Engineer: The target is a BLUF domain-containing protein from Caulobacteraceae, or possibly one domain of it: MRTEVGGLEQLIYISVAKGRAESAMQMSDILDQARPNNARDGVTGALTAVNGRFLQIIEGPAARLDDLLARLAEDERHRDLEILERRQVLGRTFADWDMVSPRLMPAEVNKLAVLLDEDRRDLDAYAPVFLDALARQSAVLDDSRSPSSSLPEGGASRSDGAGGASK

The starting nanobody is: QVQLVETGGGSVQAGDSLTLSCAASERLSSNYLVGWYRQVPGKEREPVAALDLGDGDTNYADSVEGRFTISRDNAKNTMYLRMSSLKPEDTAVYYCAAQDPAGNVLSRLYWGQGTQVTVSS

Here is the predicted structure of the unmutated complex.
């Protein structure tokens, strides 16, 4: 359900991560801690780490974004939080995602790094990279939504004996 | 790229009805979100109503819910705001707004130039 008109905003921020920001374990911990508050507050978005920095797009009621930013300013897992852009919107870009970290291909990581090196501040430059990665993930998950069981690769897995053992 | 032109503003008395129109320079695809904002001098623009062109979902500010209706006419590339039971506090410049299709990241609002609505008590 869309939020009420007059409250919905989007913003993108960057910060300097402390420790190993690109660690899957640290990212998972951050997302696990954020989801209950974001679901309660009607906040959606995506978070990634690039070259030792967190890059996050969030959207929701303006007052809830203010509250979230205040909490992020006190979060010890990063420093130097900077809002690149914040704006009013009529609807959500990440409505299906309470807070996720897209799995980026190396080319997508490089594209975000280039945008940061170019000092791009507009959300429109960054969001397509997040959305493309999320759409790719959803396509993989759709294959796993077989009707009766979790056999997305039924007999057509990428390897006959090691499909589920990859990684 | 998309240009929006509002018409239909004017001066009316409290209790009257008025319908605003917003003509788009090109057909807006079903992925677009459209809406109306208003601005009183010295204050920030505030959203009034929104419409999802894809599923027809609508949303209204509390101050206008039940009195205002947003709609569209696909044949004419036109969006409307029907305002009934107008009050002096509805006096403002009304702006039409549109948000790009999802494939290009729907974060930029296109704005019209605005139309004045004045409601006398």
């Amino acid at each position: 359900m869309r939020t009420e008109v007059g409250g919905l905003e989007q913003l993108i921020y960057i910060s300097v991560a402390k420790g190993r920001a690109e660690s899957a374990m640290q990212m998972s911990d951050i997302l696990d801690q954020a989801r209950p508050n974001n679901a309660r507050d009607g906040v959606t978005g995506a978070l990634t780490a690039v070259n030792g920095r967190f890059l996050q797009i969030i959207e929701g009621p303006a007052a809830r974004l203010d509250d979230l930013l205040a909490r992020l300013a006190e979060d010890e897992r990063h420093r130097d939080l900077e809002i690149l852009e914040r704006r009013q919107v009529l609807g959500r870009t990440f409505a299906d995602w309470d807070m996720v970290s897209p799995r980026l291909m190396p080319a997508e990581v490089n594209k975000l790094a280039v945008l940061l090196d170019e000092d791009r501040r507009d959300l429109d430059a960054y969001a397509p990279v997040f959305l493309d990665a999320l759409a790719r993930q959803s396509a993989v998950l759709d294959d796993s939504r077989s009707p009766s069981s979790s056999l997305p690769e039924g007999g057509a897995s990428r390897s006959d004996g090691a499909g589920g053992a990859s990684k | 790229q998309v240009q929006l032109v509002e018409t239909g503003g004017g001066s009316v008395q409290a209790g009257d009805s008025l319908t605003l129109s917003c003509a788009a320079s090109e057909r807006l695809s079903s992925n677009y979100l459209v809406g109306w904002y208003r601005q009183v001098p010295g204050k920030e623009r505030e959203p009034v109503a929104a419409l999802d062109l894809g599923d027809g979902d609508t949303n209204y500010a509390d101050s206008v819910e039940g009195r205002f209706t947003i709609s569209r006419d696909n044949a004419k590339n036109t969006m409307y705001l029907r305002m009934s039971s107008l009050k002096p506090e509805d006096t403002a410049v009304y702006y039409c707004a549109a948000q790009d299709p999802a494939g290009n990241v729907l974060s930029r609002l296109y704005w019209g130039q605005g139309t004045q609505v004045t409601v006398s008590s």

Where does it sit?

Analyst: Against the target's N-terminal loop, the strand and loop from R87 to T93, and a helix carrying D124 and P128. The nanobody uses its CDR loops and part of its framework. Numbering is sequential along each chain, with no antibody scheme. Every structure and outcome here is computed, and none is confirmed by experiment.

Engineer: In the binder's CDR3, S107 hydrogen-bonds to target R87. What would you expect S107R to do to binding?

Analyst: Probably strengthen it, so this variant becomes the running best. Arginine gives up that bond and only brushes R87 and D124. A positive charge near acidic D124 may help, though such light contacts leave the reason uncertain.

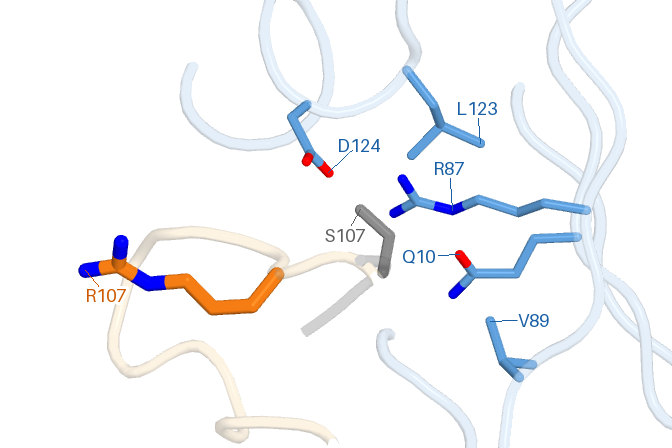
S107R near target R87 and D124, with the old side chain gray, the new one orange and target residues blue. Throughout, dashed lines are the polar contacts of just the one model drawn; the text counts only contacts that most of the models share.

Engineer: Binder G35 in CDR1 grazes target L90, while L51 and T58 in CDR2 graze target T3. Any binding benefit from G35Q, L51R and T58K together?

Analyst: None. They're a large predicted liability, and the nanobody has no reliable placement. Crowding or added charge could be responsible, but the substitutions can't be separated.

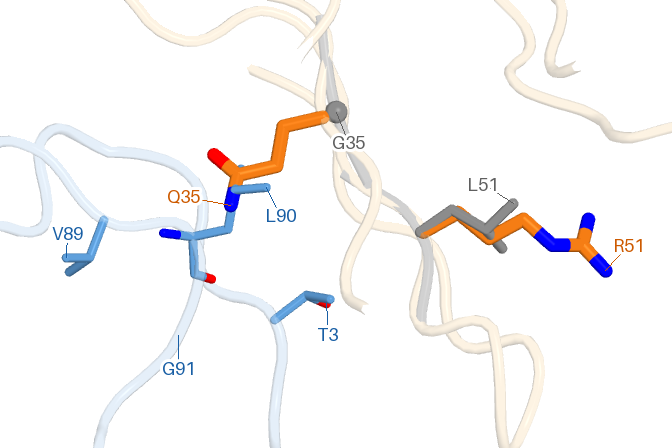
G35Q and L51R overlaid on the earlier pose, near target T3 and L90.

Engineer: In CDR3, Q99 rests on target V89 and hydrogen-bonds to the backbone of L90 and G91. R107 brushes R87 and D124, and L109 lies against Q88, V89 and L90. Judge the Q99Y, R107S, L109G variant: does binding drop?

Analyst: Yes, it's predicted to drop sharply, with no dependable pose. Removing both glutamine's amide and leucine's greasy surface may undermine the hold on this stretch, though no single substitution can be blamed.

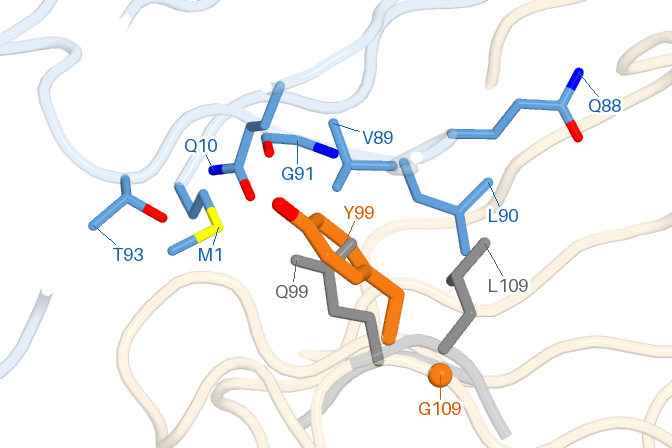
Q99Y and L109G overlaid on the earlier pose, beside target Q88 to G91.

Engineer: Besides Q99's hold on that loop, binder N104 hydrogen-bonds to target D132, and L106 leans on R87 and T93. What do you expect from Q99P, N104I and L106T?

Analyst: Probably much weaker binding. The complex is too uncertain to read new contacts from. Two polar side chains go, and proline restricts the CDR3 backbone, so several causes are plausible.

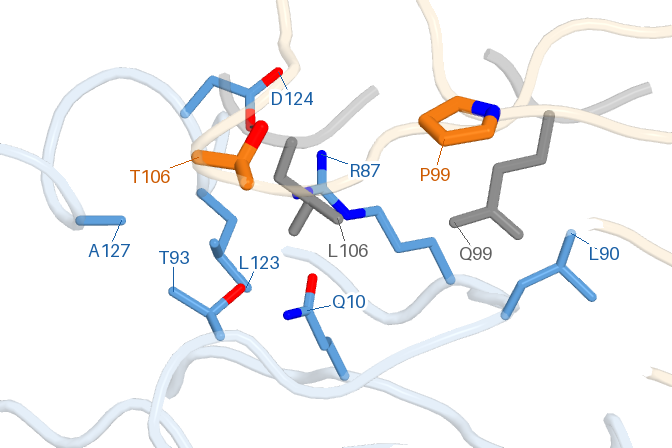
L106T and Q99P, with target R87, L90 and T93.

Engineer: Any benefit from Q99I alone, at that same contact with target V89, L90 and G91?

Analyst: None. Predicted binding falls steeply, and no convincing pose emerges. Isoleucine's side chain can't hydrogen-bond to the target's backbone. Neither can proline's, and tyrosine's hydroxyl sits much farther out, so glutamine's reach and amide probably both matter.

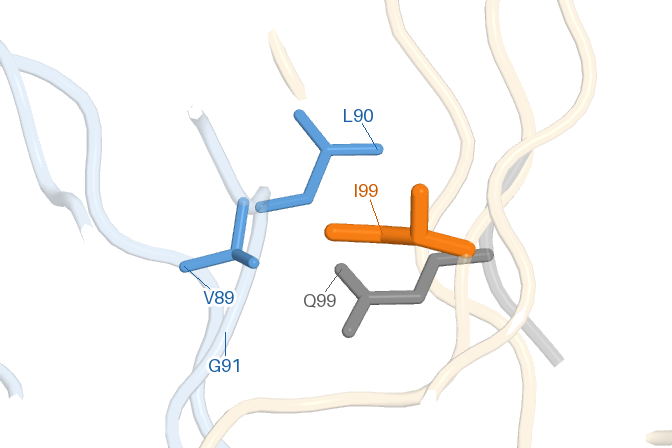
Q99I overlaid on the earlier pose, beside target V89, L90 and G91.

Engineer: P101 in CDR3 has no lasting target contact. Judge P101Y: does binding drop?

Analyst: No, it's predicted to climb, making this the running best. Tyrosine lies against target M1. Binder D52 also gains packing and a hydrogen bond with M1, and P47 reaches target G6. Binder R45 loses its backbone bond to Q88, and R108 loses both its salt bridge with D124 and an unfavorable approach to R87. The larger ring plausibly reaches surface that proline can't.

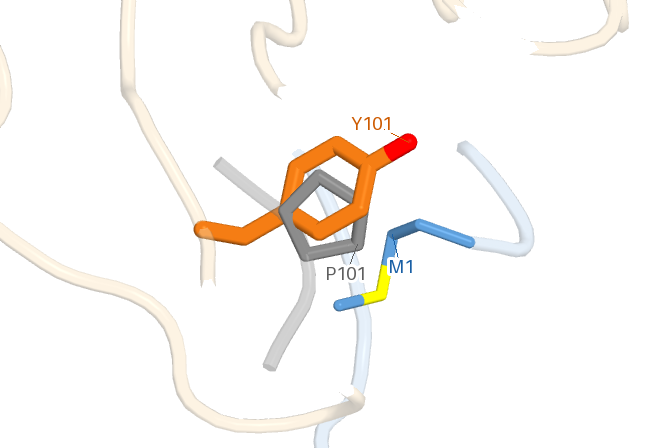
P101Y beside target M1.

Engineer: Its neighbor A102 has no regular contact either. What would you expect A102E to do?

Analyst: Probably strengthen binding, so it joins the running best. Glutamate finds no steady partner, and binder D52 stops packing against target M1. The contacts don't explain the gain.

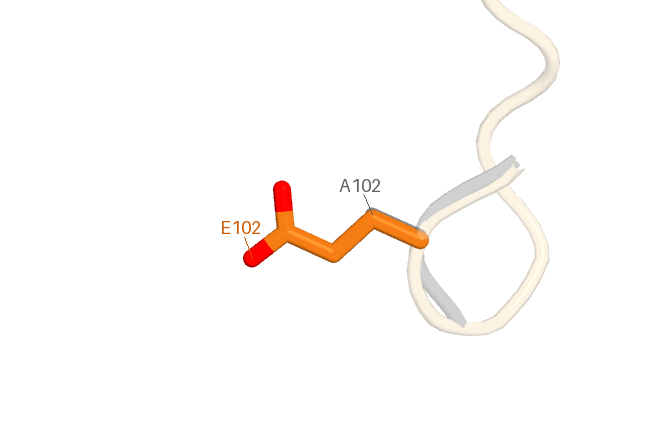
A102E, with no target residue close enough to draw.

Engineer: L28 and Y32 in CDR1 make no consistent contact, while L109 rests on target Q88 and L90. Any benefit from L28I, Y32W and L109P?

Analyst: Yes, a predicted benefit, and all three carry forward. I28 and W32 stay off the interface, and P109 just skims R87 and Q88. In the framework, Y37 gains packing on target Q88, and R45 bonds to it through backbone and side chain. Binder N104 lets go of T93. A smaller, stiffer residue at 109 may let the framework settle closer, but no substitution earns individual credit.

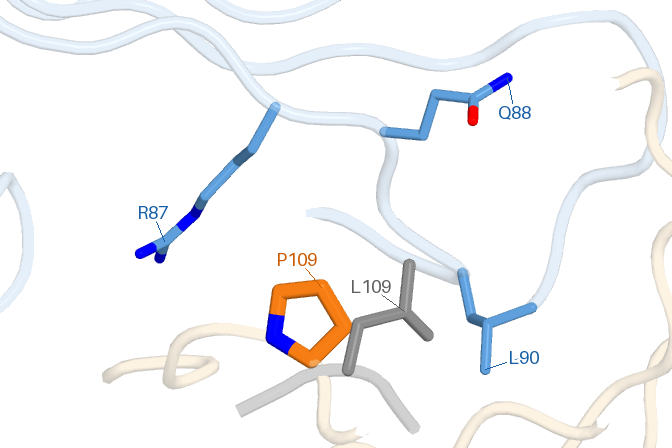
L109P near target R87, Q88 and L90.

Engineer: Binder R108 now hydrogen-bonds to target D124 through its backbone. Judge R108D: does binding drop?

Analyst: Yes, heavily in the prediction, so arginine stays. Aspartate keeps that bond and forms a salt bridge with target R87, but it also approaches negatively charged E85. The pose moves, and binder L106 loses its backbone bond to T93. Repulsion on this partly acidic patch may outweigh the new salt bridge.

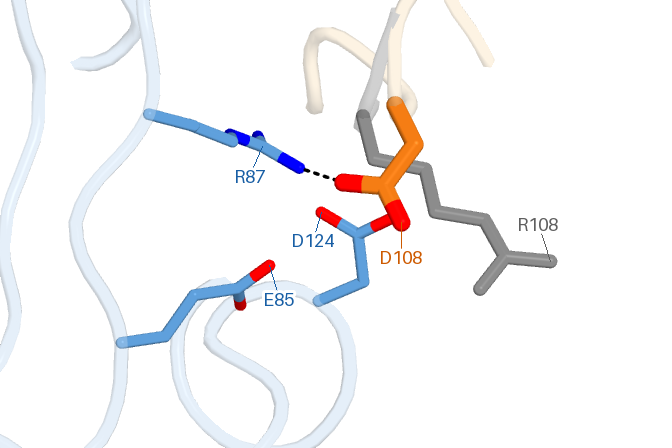
R108D among target E85, R87 and D124.

Engineer: Binder G35 only just reaches target L90. What do you expect from G35F?

Analyst: Probably far weaker binding, with no trustworthy pose. Glycine may leave room that L90 or neighboring binder side chains need. That would also fit the earlier variant containing G35Q.

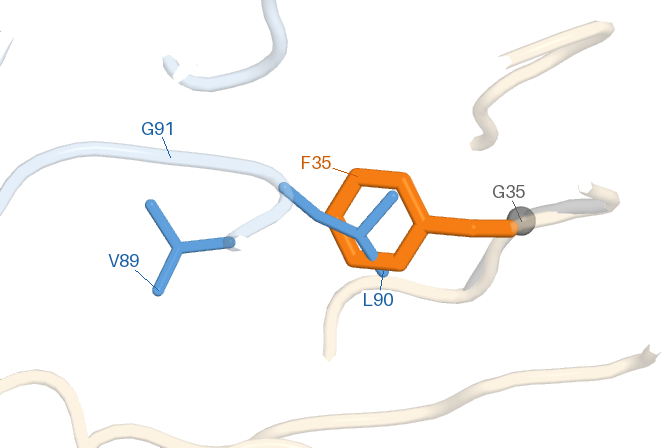
G35F overlaid on the earlier pose, near target V89, L90 and G91.

Engineer: Back at R108 and its backbone bond to target D124, any benefit from R108Y?

Analyst: None. It's a predicted liability, though milder than aspartate. The bond survives, and the ring lies against E85 and R87. Positive, neutral and negative side chains fare in that order, which suggests charge counts here even without a steady salt bridge.

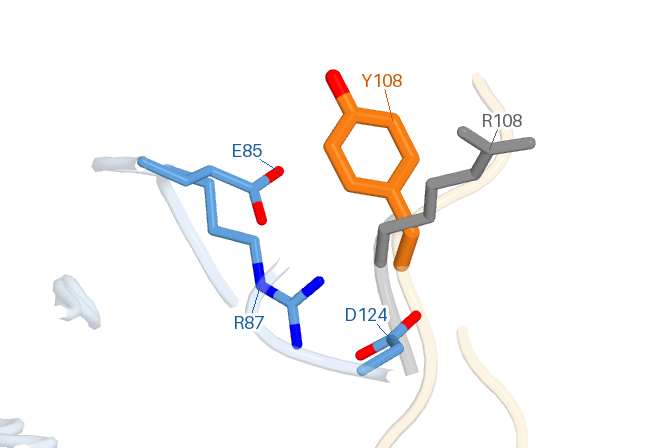
R108Y beside target E85, R87 and D124.

Engineer: In the running best, Y101 now hydrogen-bonds to the backbone of target R92. Judge Y101H: does binding drop?

Analyst: Yes, modelled binding drops, and tyrosine stays. Histidine rests on M1 instead. Binder L33 and L106 also pick up M1, and L106 meets R92 but loses its backbone bond to T93. Histidine is probably too short to stand in for tyrosine's hydroxyl.

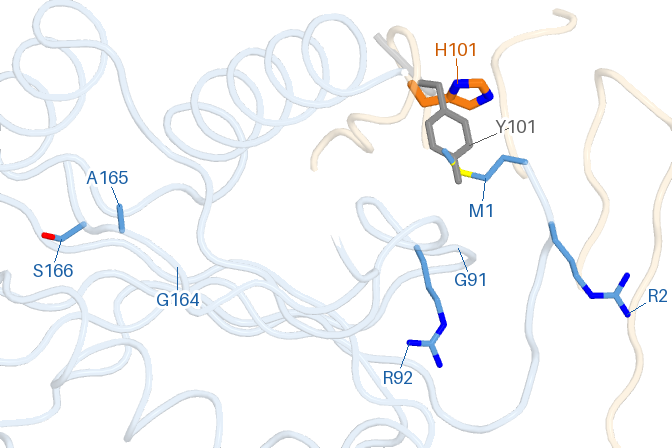
Y101H near target M1, G91 and R92.

Engineer: D52 in CDR2 now only grazes target T3. What would you expect from D52N?

Analyst: Probably nothing, and the running best keeps aspartate. Asparagine brushes M1 and T3, while binder W111 gains packing on target Q88. D52 forms a salt bridge with target R2 in the starting design, but its charge seems dispensable by this stage.

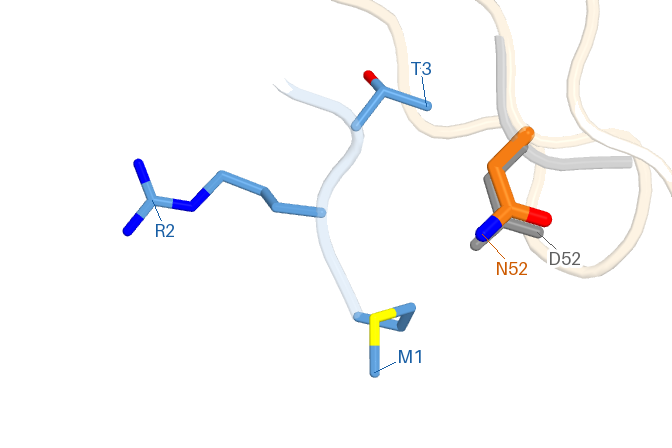
D52N near target M1, R2 and T3.

Engineer: In CDR1, L33 presses on target L90 and V34 skims it. N59 in CDR2 rests on target V5. Any benefit from L33F, V34A and N59Y?

Analyst: None. They're a severe predicted liability, leaving the placement unresolved. Two larger rings could crowd the interface, or alanine could loosen the nanobody's core. This variant can't distinguish those explanations.

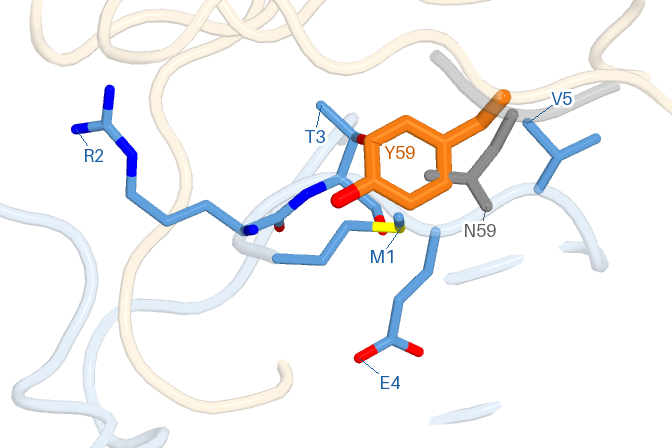
N59Y overlaid on the earlier pose, beside target M1 to V5.

Engineer: Binder W32 is off the interface, Y101 bonds to target R92's backbone, and R108's backbone bonds to D124. Judge W32Y, Y101P and R108N together: does binding drop?

Analyst: Yes, the predicted drop is large. Y32 makes no steady contact, and P101 merely brushes M1. N108 keeps the D124 bond and leans on R87, while binder L106 loses its bond to T93. Losing both tyrosine's reach and arginine's charge fits the earlier single substitutions, though their shares are unknown.

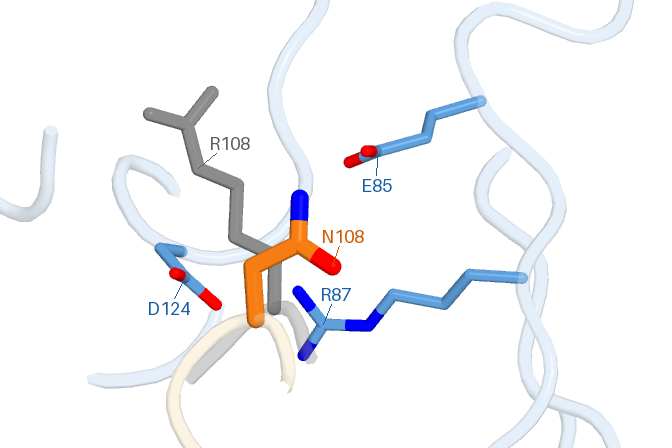
R108N near target E85, R87 and D124.

Engineer: Binder R107 now lies against target D124. What do you expect from R107Y?

Analyst: Probably much weaker binding. Tyrosine only skims R87 and D124, and the nanobody shifts. Binder L33, D52 and Y101 gain contacts with M1, but the bonds from Y101 to R92 and from L106 to T93 disappear. Arginine outperforms both serine and tyrosine, suggesting that a long, positive side chain suits D124.

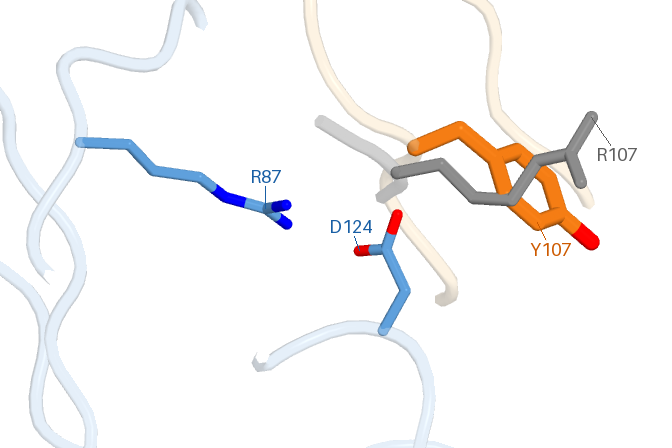
R107Y beside target R87 and D124.

Engineer: S30 in CDR1 has no steady contact. V105 in CDR3 nestles against target A127, P128 and L131, and R108 has its backbone bond to D124. Any benefit from S30D, V105I and R108Y?

Analyst: None. The predicted loss is large. D30 stays clear of the target, I105 keeps P128 and L131 but loses A127, and Y108 only grazes R87 and D124. R108Y alone costs less, so one or both of the others probably add to the damage.

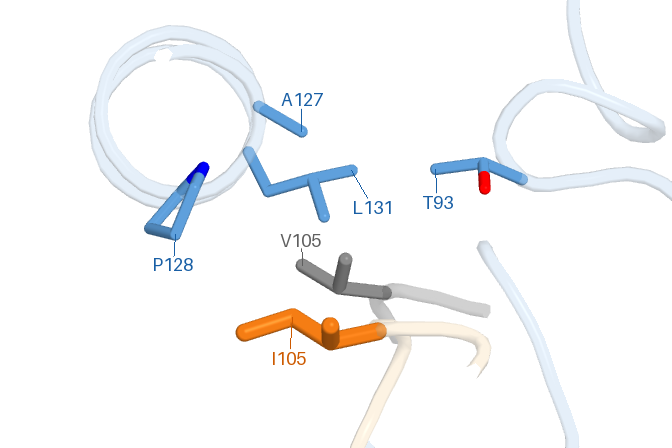
V105I near target A127, P128 and L131.

Engineer: A97, at the base of CDR3, lightly touches target L90. Judge A97T: does binding drop?

Analyst: Yes, it's predicted to fall a long way, with no credible pose. As at G35, space near L90 seems tight, and threonine's branched, polar side chain may not fit.

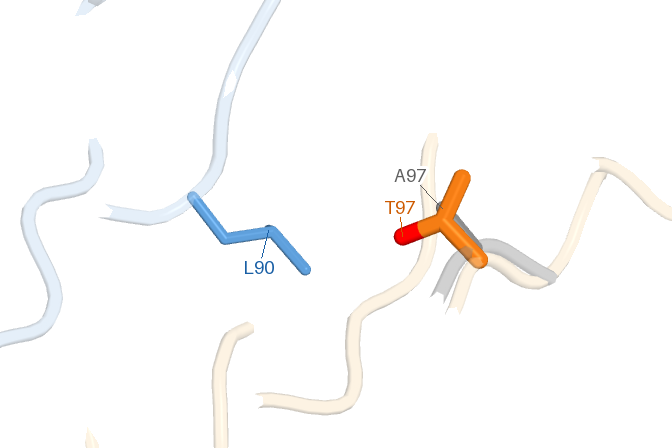
A97T overlaid on the earlier pose, beside target L90.

Engineer: Which design comes out best overall?

Analyst: The one carrying L28I, Y32W, P101Y, A102E, S107R and L109P. It has a confidently modelled interface and is predicted to bind far better than the start: QVQLVETGGGSVQAGDSLTLSCAASERISSNWLVGWYRQVPGKEREPVAALDLGDGDTNYADSVEGRFTISRDNAKNTMYLRMSSLKPEDTAVYYCAAQDYEGNVLRRPYWGQGTQVTVSS

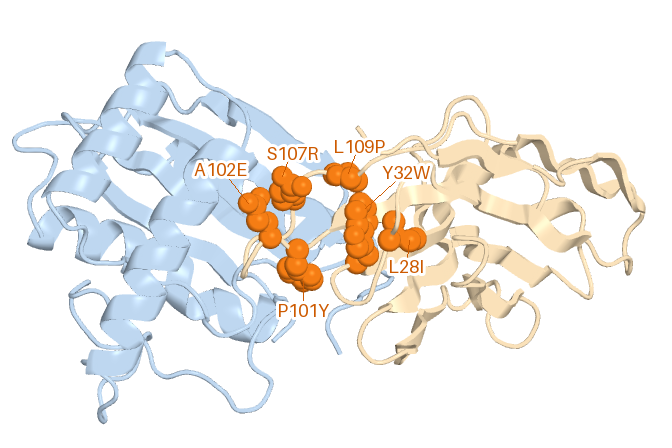
The final complex, with the target pale blue, the binder pale orange and side chains that differ from the start as orange spheres.

Engineer: So what does this target want from a binder?

Analyst: The predictions favor a close fit around target Q88 to L90. Binder L33 and Y37 supply hydrophobic packing on L90, Y37 also bonds to V89's backbone, and R45 bonds to Q88. Glutamine at 99 offers an amide to L90's backbone, while nearby 35 and 97 do best small.

Further along CDR3, they favor tyrosine at 101, long enough to reach R92's backbone, and arginines at 107 and 108 near acidic D124. Binder L106 makes backbone bonds to R87 and T93, and the T93 bond vanishes in several weaker variants. V105 provides a compact hydrophobic contact with the helix, beside N104 on L131, while P47 and N59 cover target V5. Those last four positions aren't tested individually. Glutamate at 102 helps for unclear reasons, and 52 tolerates losing its charge.

The predictions argue against added bulk at 35 or 97, replacing Q99's amide, shortening Y101, and giving up either arginine, especially for a negative charge at 108.